# Nanobody mutants against a 4Fe-4S binding protein

The target is a 4Fe-4S binding protein from Myxococcia.

Target sequence: MKVLTPHPEKCQGAFACVHACAKVLNKKDDLAHSAIRPRKTHQGFAFTVCNQCGECIAVCPTGALRRNKAGTVLIQRDLCVGCLMCIGFCPHKAMFRVPGTATPFKCTSCGNCVKACPHGALSLEAQDHANLPV

Starting nanobody, numbered sequentially along the chain: QVQLQESGGGVVGPGGSLRLACAFSGRTFSHYDMAWFRQTPGEERDFVAAIFVKGGSTSYGDFVEGRFTITRDNAKNTVNLQMNFLKPEDTADYYCAAPDLTPRHRGSAYWGQGTQVTVSS

Here is the predicted structure of the unmutated complex.
Amino acid sequence: MKVLTPHPEKCQGAFACVHACAKVLNKKDDLAHSAIRPRKTHQGFAFTVCNQCGECIAVCPTGALRRNKAGTVLIQRDLCVGCLMCIGFCPHKAMFRVPGTATPFKCTSCGNCVKACPHGALSLEAQDHANLPV
Amino acid sequence: QVQLQESGGGVVGPGGSLRLACAFSGRTFSHYDMAWFRQTPGEERDFVAAIFVKGGSTSYGDFVEGRFTITRDNAKNTVNLQMNFLKPEDTADYYCAAPDLTPRHRGSAYWGQGTQVTVSS
């Protein structure tokens, strides 16, 4: 599967990734609607983004969270009941709520943030998922 | 079969404190991540706090703003939520939950019956 992988040492704070992600996922342009979340630290930059570990699948009561054939964990919105279990039990804190709603969203490994970054601070990298929740 | 039972809810004034407890039984407690959720009648459920087996790490909903602390006690098979500086908007039914640990299963979670917290003016 392809996993969005930050390279914080290359980040220079353009945050074009935030705008691209928010636009693709939620038709917005701000951090609160982005599934990739860079932040400035005293040593540079750090990122919060889903690594497709699938812990959210195990807690979903309706089966709305499942892997596609590529191994990416996706949310089938018509099965989602807004219980937010997937947000609470995400060990990476990378499952988010659309502001003002009970609608979850996450990184879908779409790569638009990779294309948007002017400094090559993001990539999609192959990861083994044989022992991860399905 | 996991069973969860919340306690410790009640009525408190603004700025007050409550300590909620969730008793876990039926399976090996130390293997389970635990979480608290809340729901106000007529509103969507909201995430409050979680504590994870791996590394003992914790996570909190944004509205918590450092006011709540989740802890686990493996000797007593309980998870606790210390709630400080309570506000009227914290009024809700509070539920503890644990994930279904069935491997490679689209699972469900286990829920308690809830305990009411009321923060009145």
């Amino acid at each position: 599967m392809k996993v969005l992988t930050p390279h914080p040492e290359k980040c220079q704070g353009a945050f074009a990734c935030v705008h691209a992600c928010a636009k693709v996922l939620n038709k917005k342009d701000d951090l609160a609607h982005s599934a990739i979340r860079p932040r400035k630290t005293h040593q540079g930059f750090a990122f919060t983004v889903c690594n497709q570990c699938g812990e959210c699948i195990a807690v979903c009561p309706t089966g709305a969270l499942r892997r596609n054939k590529a191994g990416t964990v996706l949310i089938q919105r018509d099965l989602c009941v807004g219980c937010l279990m997937c947000i609470g039990f995400c060990p990476h804190k990378a499952m988010f709520r659309v502001p003002g709603t009970a609608t979850p969203f996450k990184c879908t490994s779409c790569g638009n943030c990779v294309k948007a970054c002017p400094h090559g601070a993001l990539s999609l990298e192959a990861q083994d998922h044989a022992n991860l929740p399905v | 079969q996991v069973q969860l039972q919340e306690s410790g809810g009640g009525v408190v004034g603004p700025g007050g404190s409550l300590r909620l407890a969730c008793a876990f039984s039926g399976r090996t407690f130390s293997h389970y991540d635990m979480a608290w959720f809340r729901q106000t009648p007529g509103e969507e459920r909201d995430f409050v706090a979680a504590i994870f087996v791996k590394g003992g790490s914790t996570s909190y909903g944004d509205f918590v703003e450092g006011r709540f602390t989740i802890t686990r006690d493996n000797a007593k098979n309980t998870v606790n939520l210390q709630m400080n500086f309570l506000k009227p908007e914290d009024t809700a039914d509070y539920y503890c939950a644990a994930p279904d640990l069935t491997p490679r299963h689209r699972g469900s979670a286990y829920w308690g019956q809830g305990t009411q917290v009321t923060v009145s003016s």

All structures and binding changes described here are computed predictions, not laboratory measurements.

## S108->F

Per the model, S108->F probably impairs recognition of the target. The mutation places an aromatic ring in CDR3, but neither this mutant nor the starting nanobody docks reliably, so contacts cannot explain the difference.

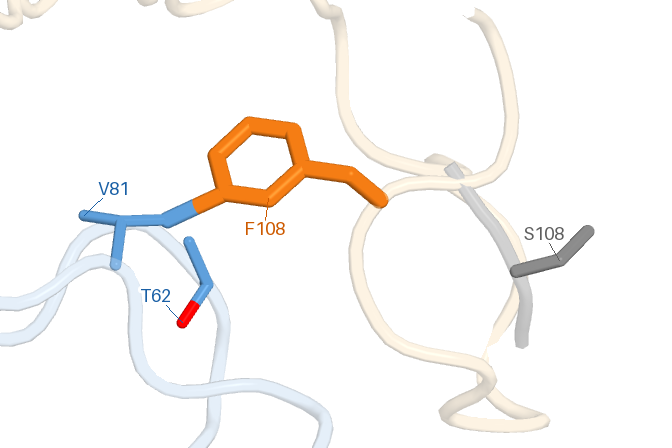
S108->F near target T62 and V81, with the old binder overlaid on the new pose (old side chain gray, new orange, target residues blue). Each close-up shows one of several predicted models, with close polar atoms joined by dashes; a bond that most other predictions lack is treated as absent in the text.

## S59->E + S108->Y

The complex bearing S59->E + S108->Y is likely looser than with the starting nanobody. With an acid in CDR2 and a tyrosine in CDR3, the binding mode remains uncertain.

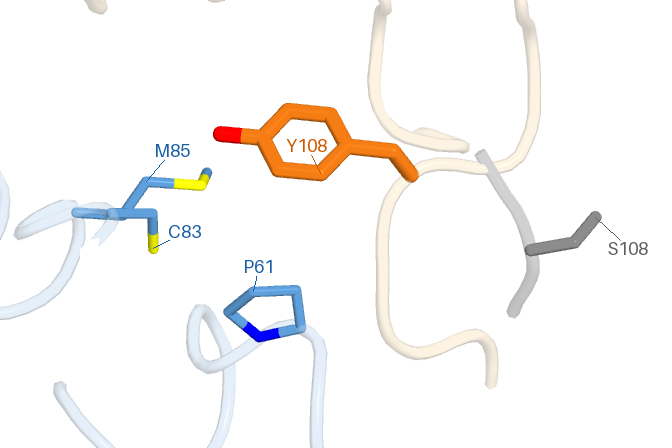
S108->Y near target P61, C83 and M85, with the old binder overlaid on the new pose.

## F52->V

The modeled complex suggests that F52->V loosens binding. A CDR2 ring gives way to a small branched side chain, again with no dependable pose to interpret.

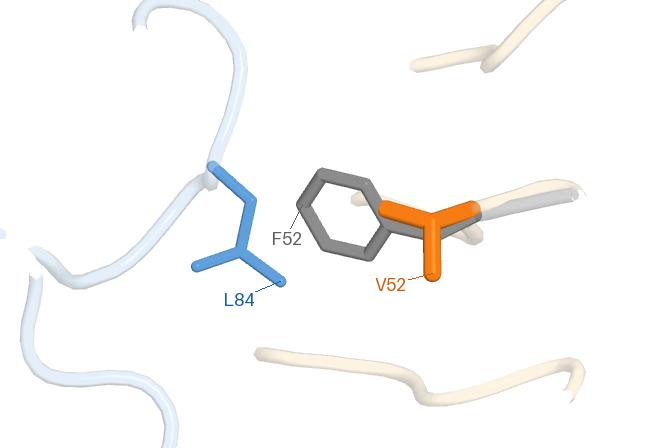
F52->V near target L84, with the old binder overlaid on the new pose.

## A109->S

In our computational screen, A109->S is predicted to strengthen binding, and this mutant becomes the current lead. A defined pose emerges, in which S109 of CDR3 hydrogen-bonds to the backbone of target V59 and rests against target M85. The added hydroxyl may anchor the loop while taking up little room.

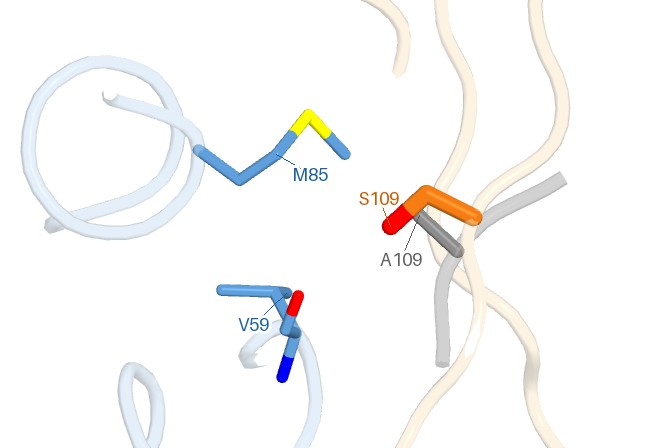
A109->S with target V59 and M85.

## A50->L + S109->F

Per the model, A50->L + S109->F probably impairs recognition severely, and the pose becomes uncertain. In the current lead, A50 of CDR2 only grazes target G88. Both mutations add bulk, and F109 also lacks the hydroxyl that bonded to target V59, so either could be responsible.

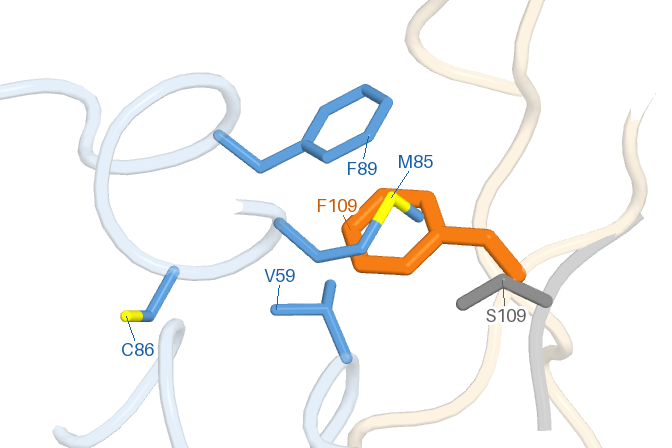
S109->F near target V59, M85, C86 and F89, with the mutant overlaid on the earlier pose.

## P99->Y

The complex bearing P99->Y is likely much looser than with the current lead. P99 in CDR3 lies against target V59 and F89, whereas the mutant has no reliable pose. With its present neighbors, the loop may not accommodate the larger, less constrained residue.

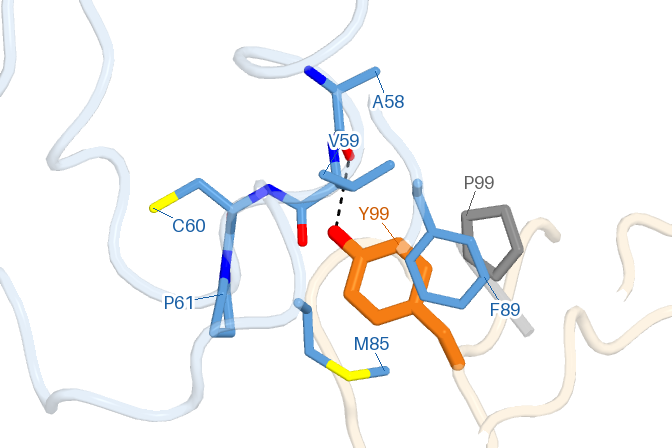
P99->Y near target A58, V59, C60, P61, M85 and F89.

## D33->N + F52->Y

The modeling suggests that D33->N + F52->Y greatly loosens binding, leaving no settled pose. In the current lead, D33 of CDR1 contacts target F89, and F52 covers target F89, C90 and P91. Losing the charge or adding a hydroxyl beside this nonpolar patch could each be costly.

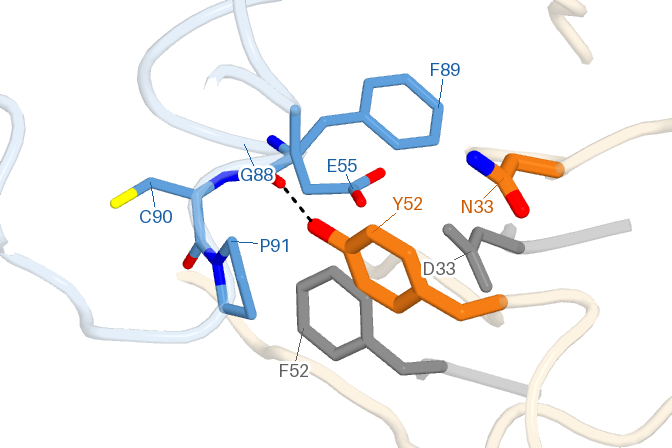
D33->N + F52->Y near target E55, G88, F89, C90 and P91.

## S59->E + R104->M

S59->E + R104->M is predicted to weaken binding, and docking becomes unreliable. Binder S59 lies against target K93, while R104 in CDR3 has no consistent partner at this stage. Glutamate might seem suited to a neighboring lysine, but no benefit appears in this combination.

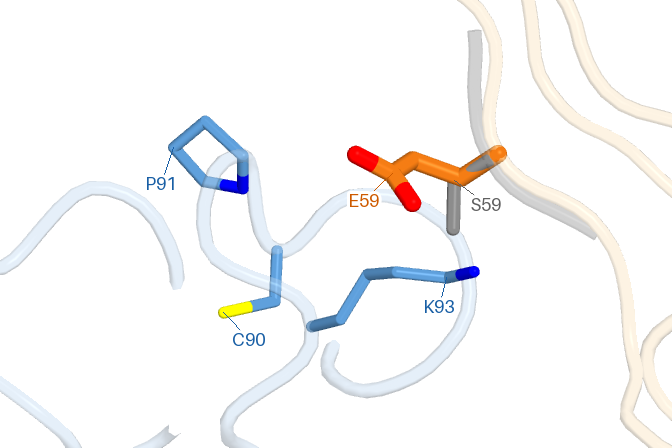
S59->E near target C90, P91 and K93.

## D33->G

Per the model, D33->G probably impairs recognition. Glycine removes the side chain that met target F89, and the pose is no longer well defined. Lost packing or a more flexible CDR1 could account for this.

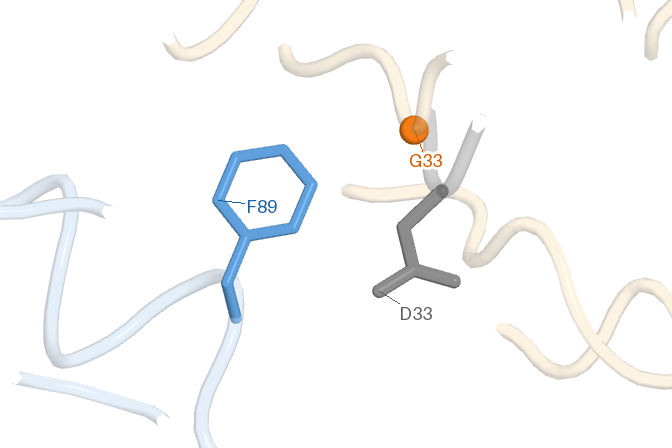
D33->G near target F89.

## M34->V + P99->Y

The complex bearing M34->V + P99->Y is likely much tighter than with the current lead, which this mutant replaces. Y99 retains proline's contacts with target V59 and F89, and CDR1 residue 34 still only brushes F89. Binder R106 gains a salt bridge to target E55 and binder R45 meets target L84, while binder A97 leaves target M85.

Because P99->Y alone fares poorly on the same background, the tyrosine appears to depend on V34. Position 34 usually faces the nanobody core, so a smaller residue there may let the loops settle around the ring. M34->V is not tested alone.

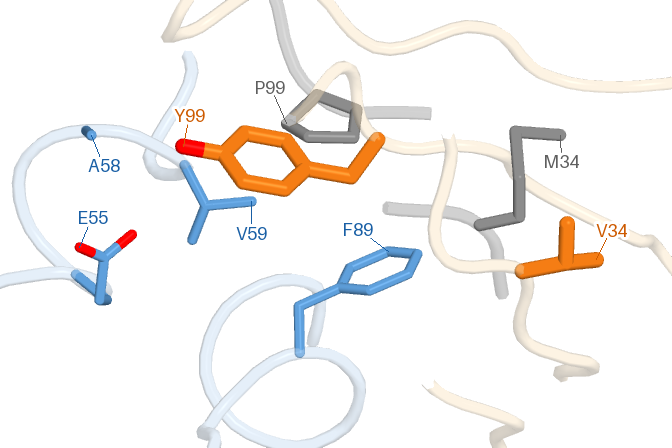
M34->V + P99->Y with target E55, A58, V59 and F89.

## F52->L

The modeling suggests that F52->L, versus the current lead, greatly loosens binding. The packing on target F89, C90 and P91 gives way to an uncertain pose. Leucine is also hydrophobic, so the patch probably favors the flat shape of phenylalanine.

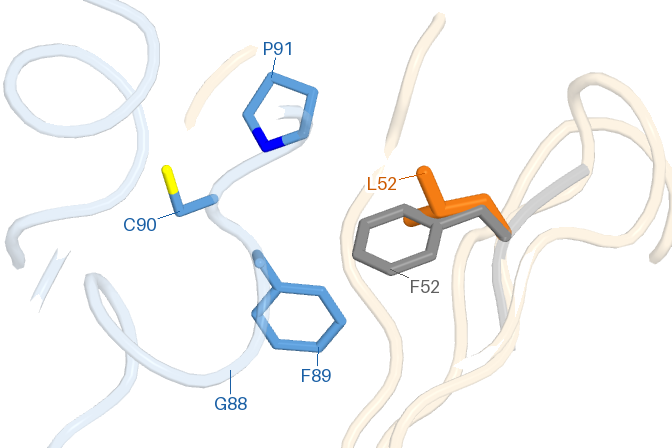
F52->L near target G88, F89, C90 and P91, with the mutant overlaid on the earlier pose.

## D33->S + T102->V

In our screen, D33->S + T102->V is predicted to weaken binding sharply. S33 still contacts target F89, and CDR3 residue 102 has no regular partner in either form. In the binder framework, E44 gains a salt bridge to target R97, but F37 loses target G88 and R45 loses target L84. This suggests a shifted fit, attributable to neither mutation individually.

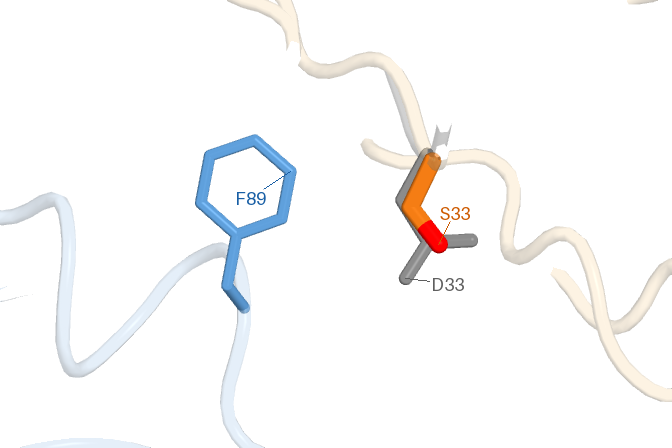
D33->S with target F89.

## P103->R + R106->P

Per the model, P103->R + R106->P probably enhances recognition, and this mutant becomes the current lead. CDR3 residue 103 makes no lasting contact before or after. Residue 106 gives up its salt bridge to target E55 and its packing on A58, and only skims I57, A58 and C60.

In the new complex, target E55 hydrogen-bonds with binder Y99 and pairs with binder R104. Binder E44 gains a salt bridge to target R97 and a hydrogen bond to the T101 backbone, although its contact with target A102 is lost, as is that of binder R45 with target L84. Relocating the proline may reshape CDR3 favorably, but the two mutations are not separated.

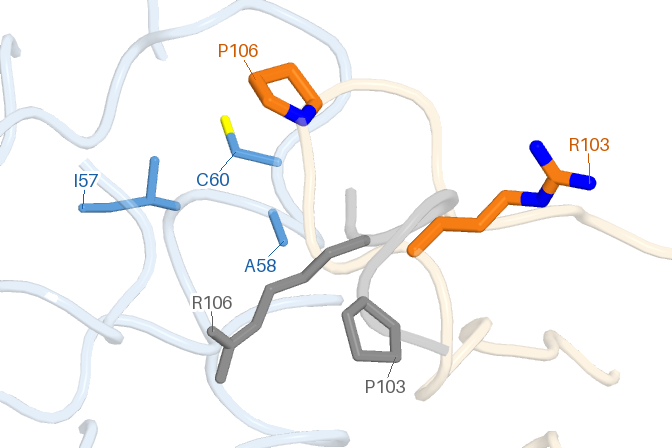
P103->R + R106->P near target I57, A58 and C60, with the old binder overlaid on the new pose.

## Y99->V + H105->F

The complex bearing Y99->V + H105->F is likely looser than with the current lead. V99 keeps target V59 and F89 but loses A58 and the hydrogen bond to E55. In CDR3, F105 merely grazes target A58, as histidine did. Binder E44 and S109 also lose their polar links, which small packing gains elsewhere apparently fail to offset.

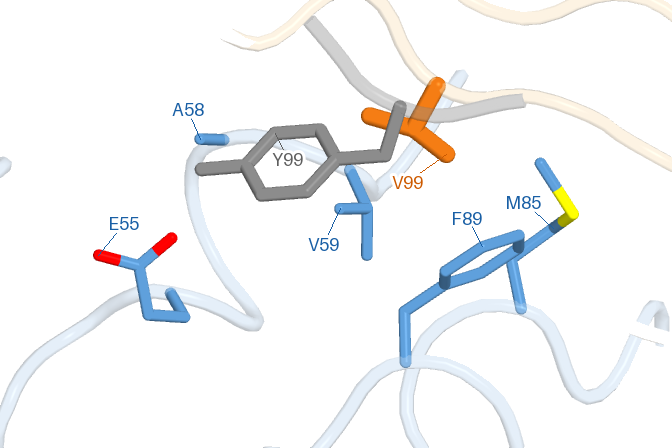
Y99->V with target E55, A58, V59, M85 and F89.

## Y99->W + R104->N

The modeling suggests that Y99->W + R104->N greatly loosens binding, with no trustworthy pose remaining. In the current lead, R104 contacts target P133 and forms a salt bridge with E55. Asparagine lacks its charge and tryptophan lacks the hydroxyl of Y99, so removing both links to E55 is a plausible cause, as is the larger ring.

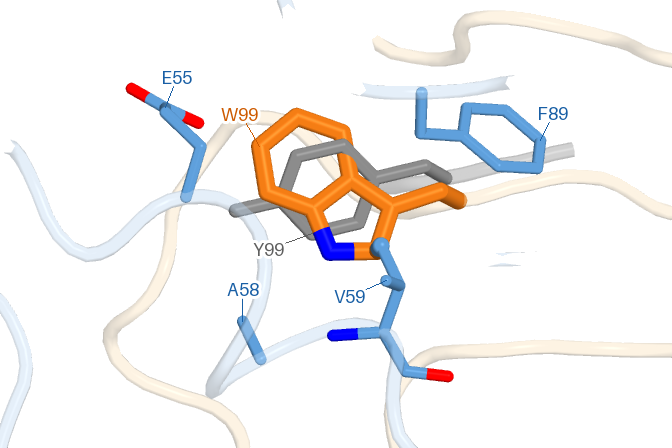
Y99->W near target E55, A58, V59 and F89.

## A35->V

A35->V is predicted to weaken binding substantially. This CDR1 residue now touches target G88 as well as F89, and binder R45 gains a hydrogen bond to the target C83 backbone. However, binder E44 and S109 lose their hydrogen bonds to the target backbone, and Y99 no longer packs against target E55. The extra bulk probably wedges the surfaces out of register.

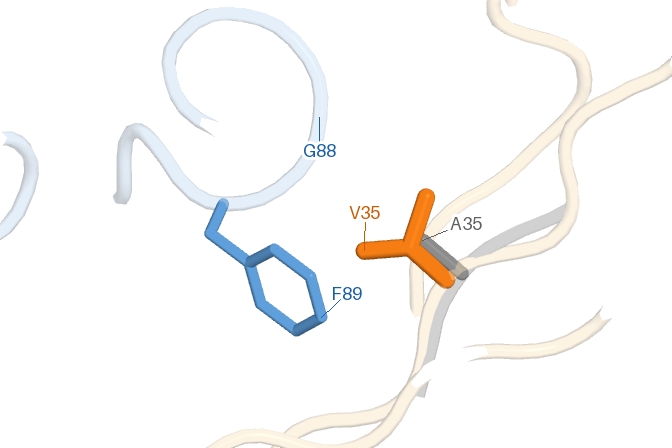
A35->V with target G88 and F89.

## S59->K + P106->A

Per the model, S59->K + P106->A probably impairs recognition. K59 keeps the contact with target K93 and adds a hydrogen bond to the I87 backbone, while A106 brushes only target A58. Binder E44 trades its hydrogen bond to target T101 for contact with A102. Adjacent positive charges or a less rigid CDR3 may outweigh the new bond.

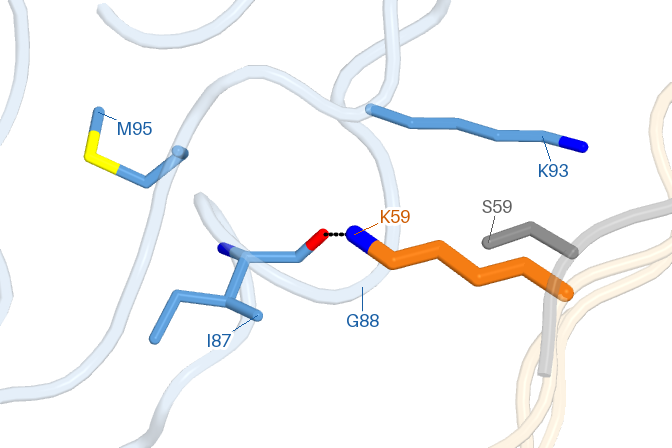
S59->K with target I87, G88, K93 and M95.

## Y99->A

The complex bearing Y99->A is likely looser than with the current lead. Alanine retains target F89 but loses E55, A58 and V59. Binder S108 and S109 pick up contacts with A58 and V59, respectively, while binder E44 loses its bond to target T101 and F47 leaves target I87. This single mutation supports a direct role for the tyrosine on this background.

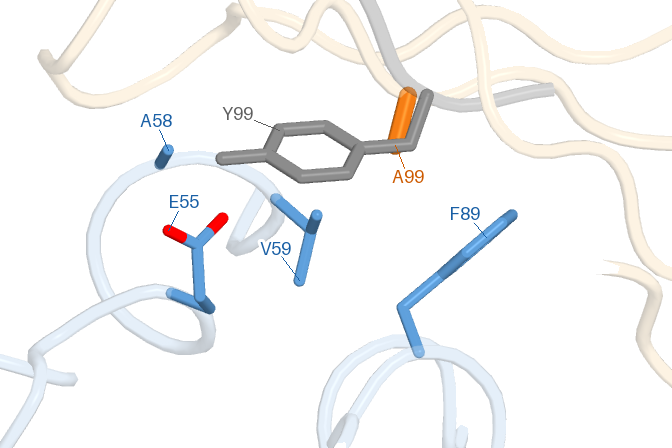
Y99->A with target E55, A58, V59 and F89.

## Final design and target preferences

The best design carries M34->V + P99->Y + P103->R + R106->P + A109->S. It is predicted to bind much more strongly than the starting nanobody, with a confidently modeled interface.

Final sequence: QVQLQESGGGVVGPGGSLRLACAFSGRTFSHYDVAWFRQTPGEERDFVAAIFVKGGSTSYGDFVEGRFTITRDNAKNTVNLQMNFLKPEDTADYYCAAYDLTRRHPGSSYWGQGTQVTVSS

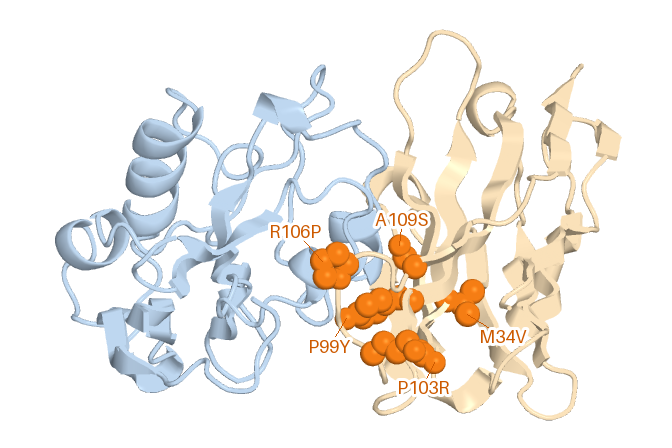
The final complex, with the target pale blue, the binder pale orange and side chains that differ from the start as orange spheres.

The predictions favor a close fit around target F89, supplied by binder D33, A35, F52, A97 and Y99. Phenylalanine is preferred at 52, alanine at 35 and aspartate at 33, although the contacts do not explain the last preference. At 99 they favor tyrosine, accompanied by V34, with its ring against target A58, V59 and F89 and its hydroxyl available to E55. Binder R104 complements that acid, and a small serine at 109 bonds to the target V59 backbone. R103 and P106 are favored as a pair, probably through loop shape.

The framework also contributes, although its roles are not tested by mutation. Aromatic F37, F47 and W111 cover target L84, M85, I87 and G88, while acidic E44 and D46 pair with target R97.

The predictions argue against extra bulk at binder position 35, aliphatic replacements at 52, and trimming Y99 or introducing it without V34. Charged residues at 59 and bulky ones at 50 and 109 also fare poorly, though only in combinations. Additional contacts are not favored when they come at the cost of the polar links to target E55, V59 and T101.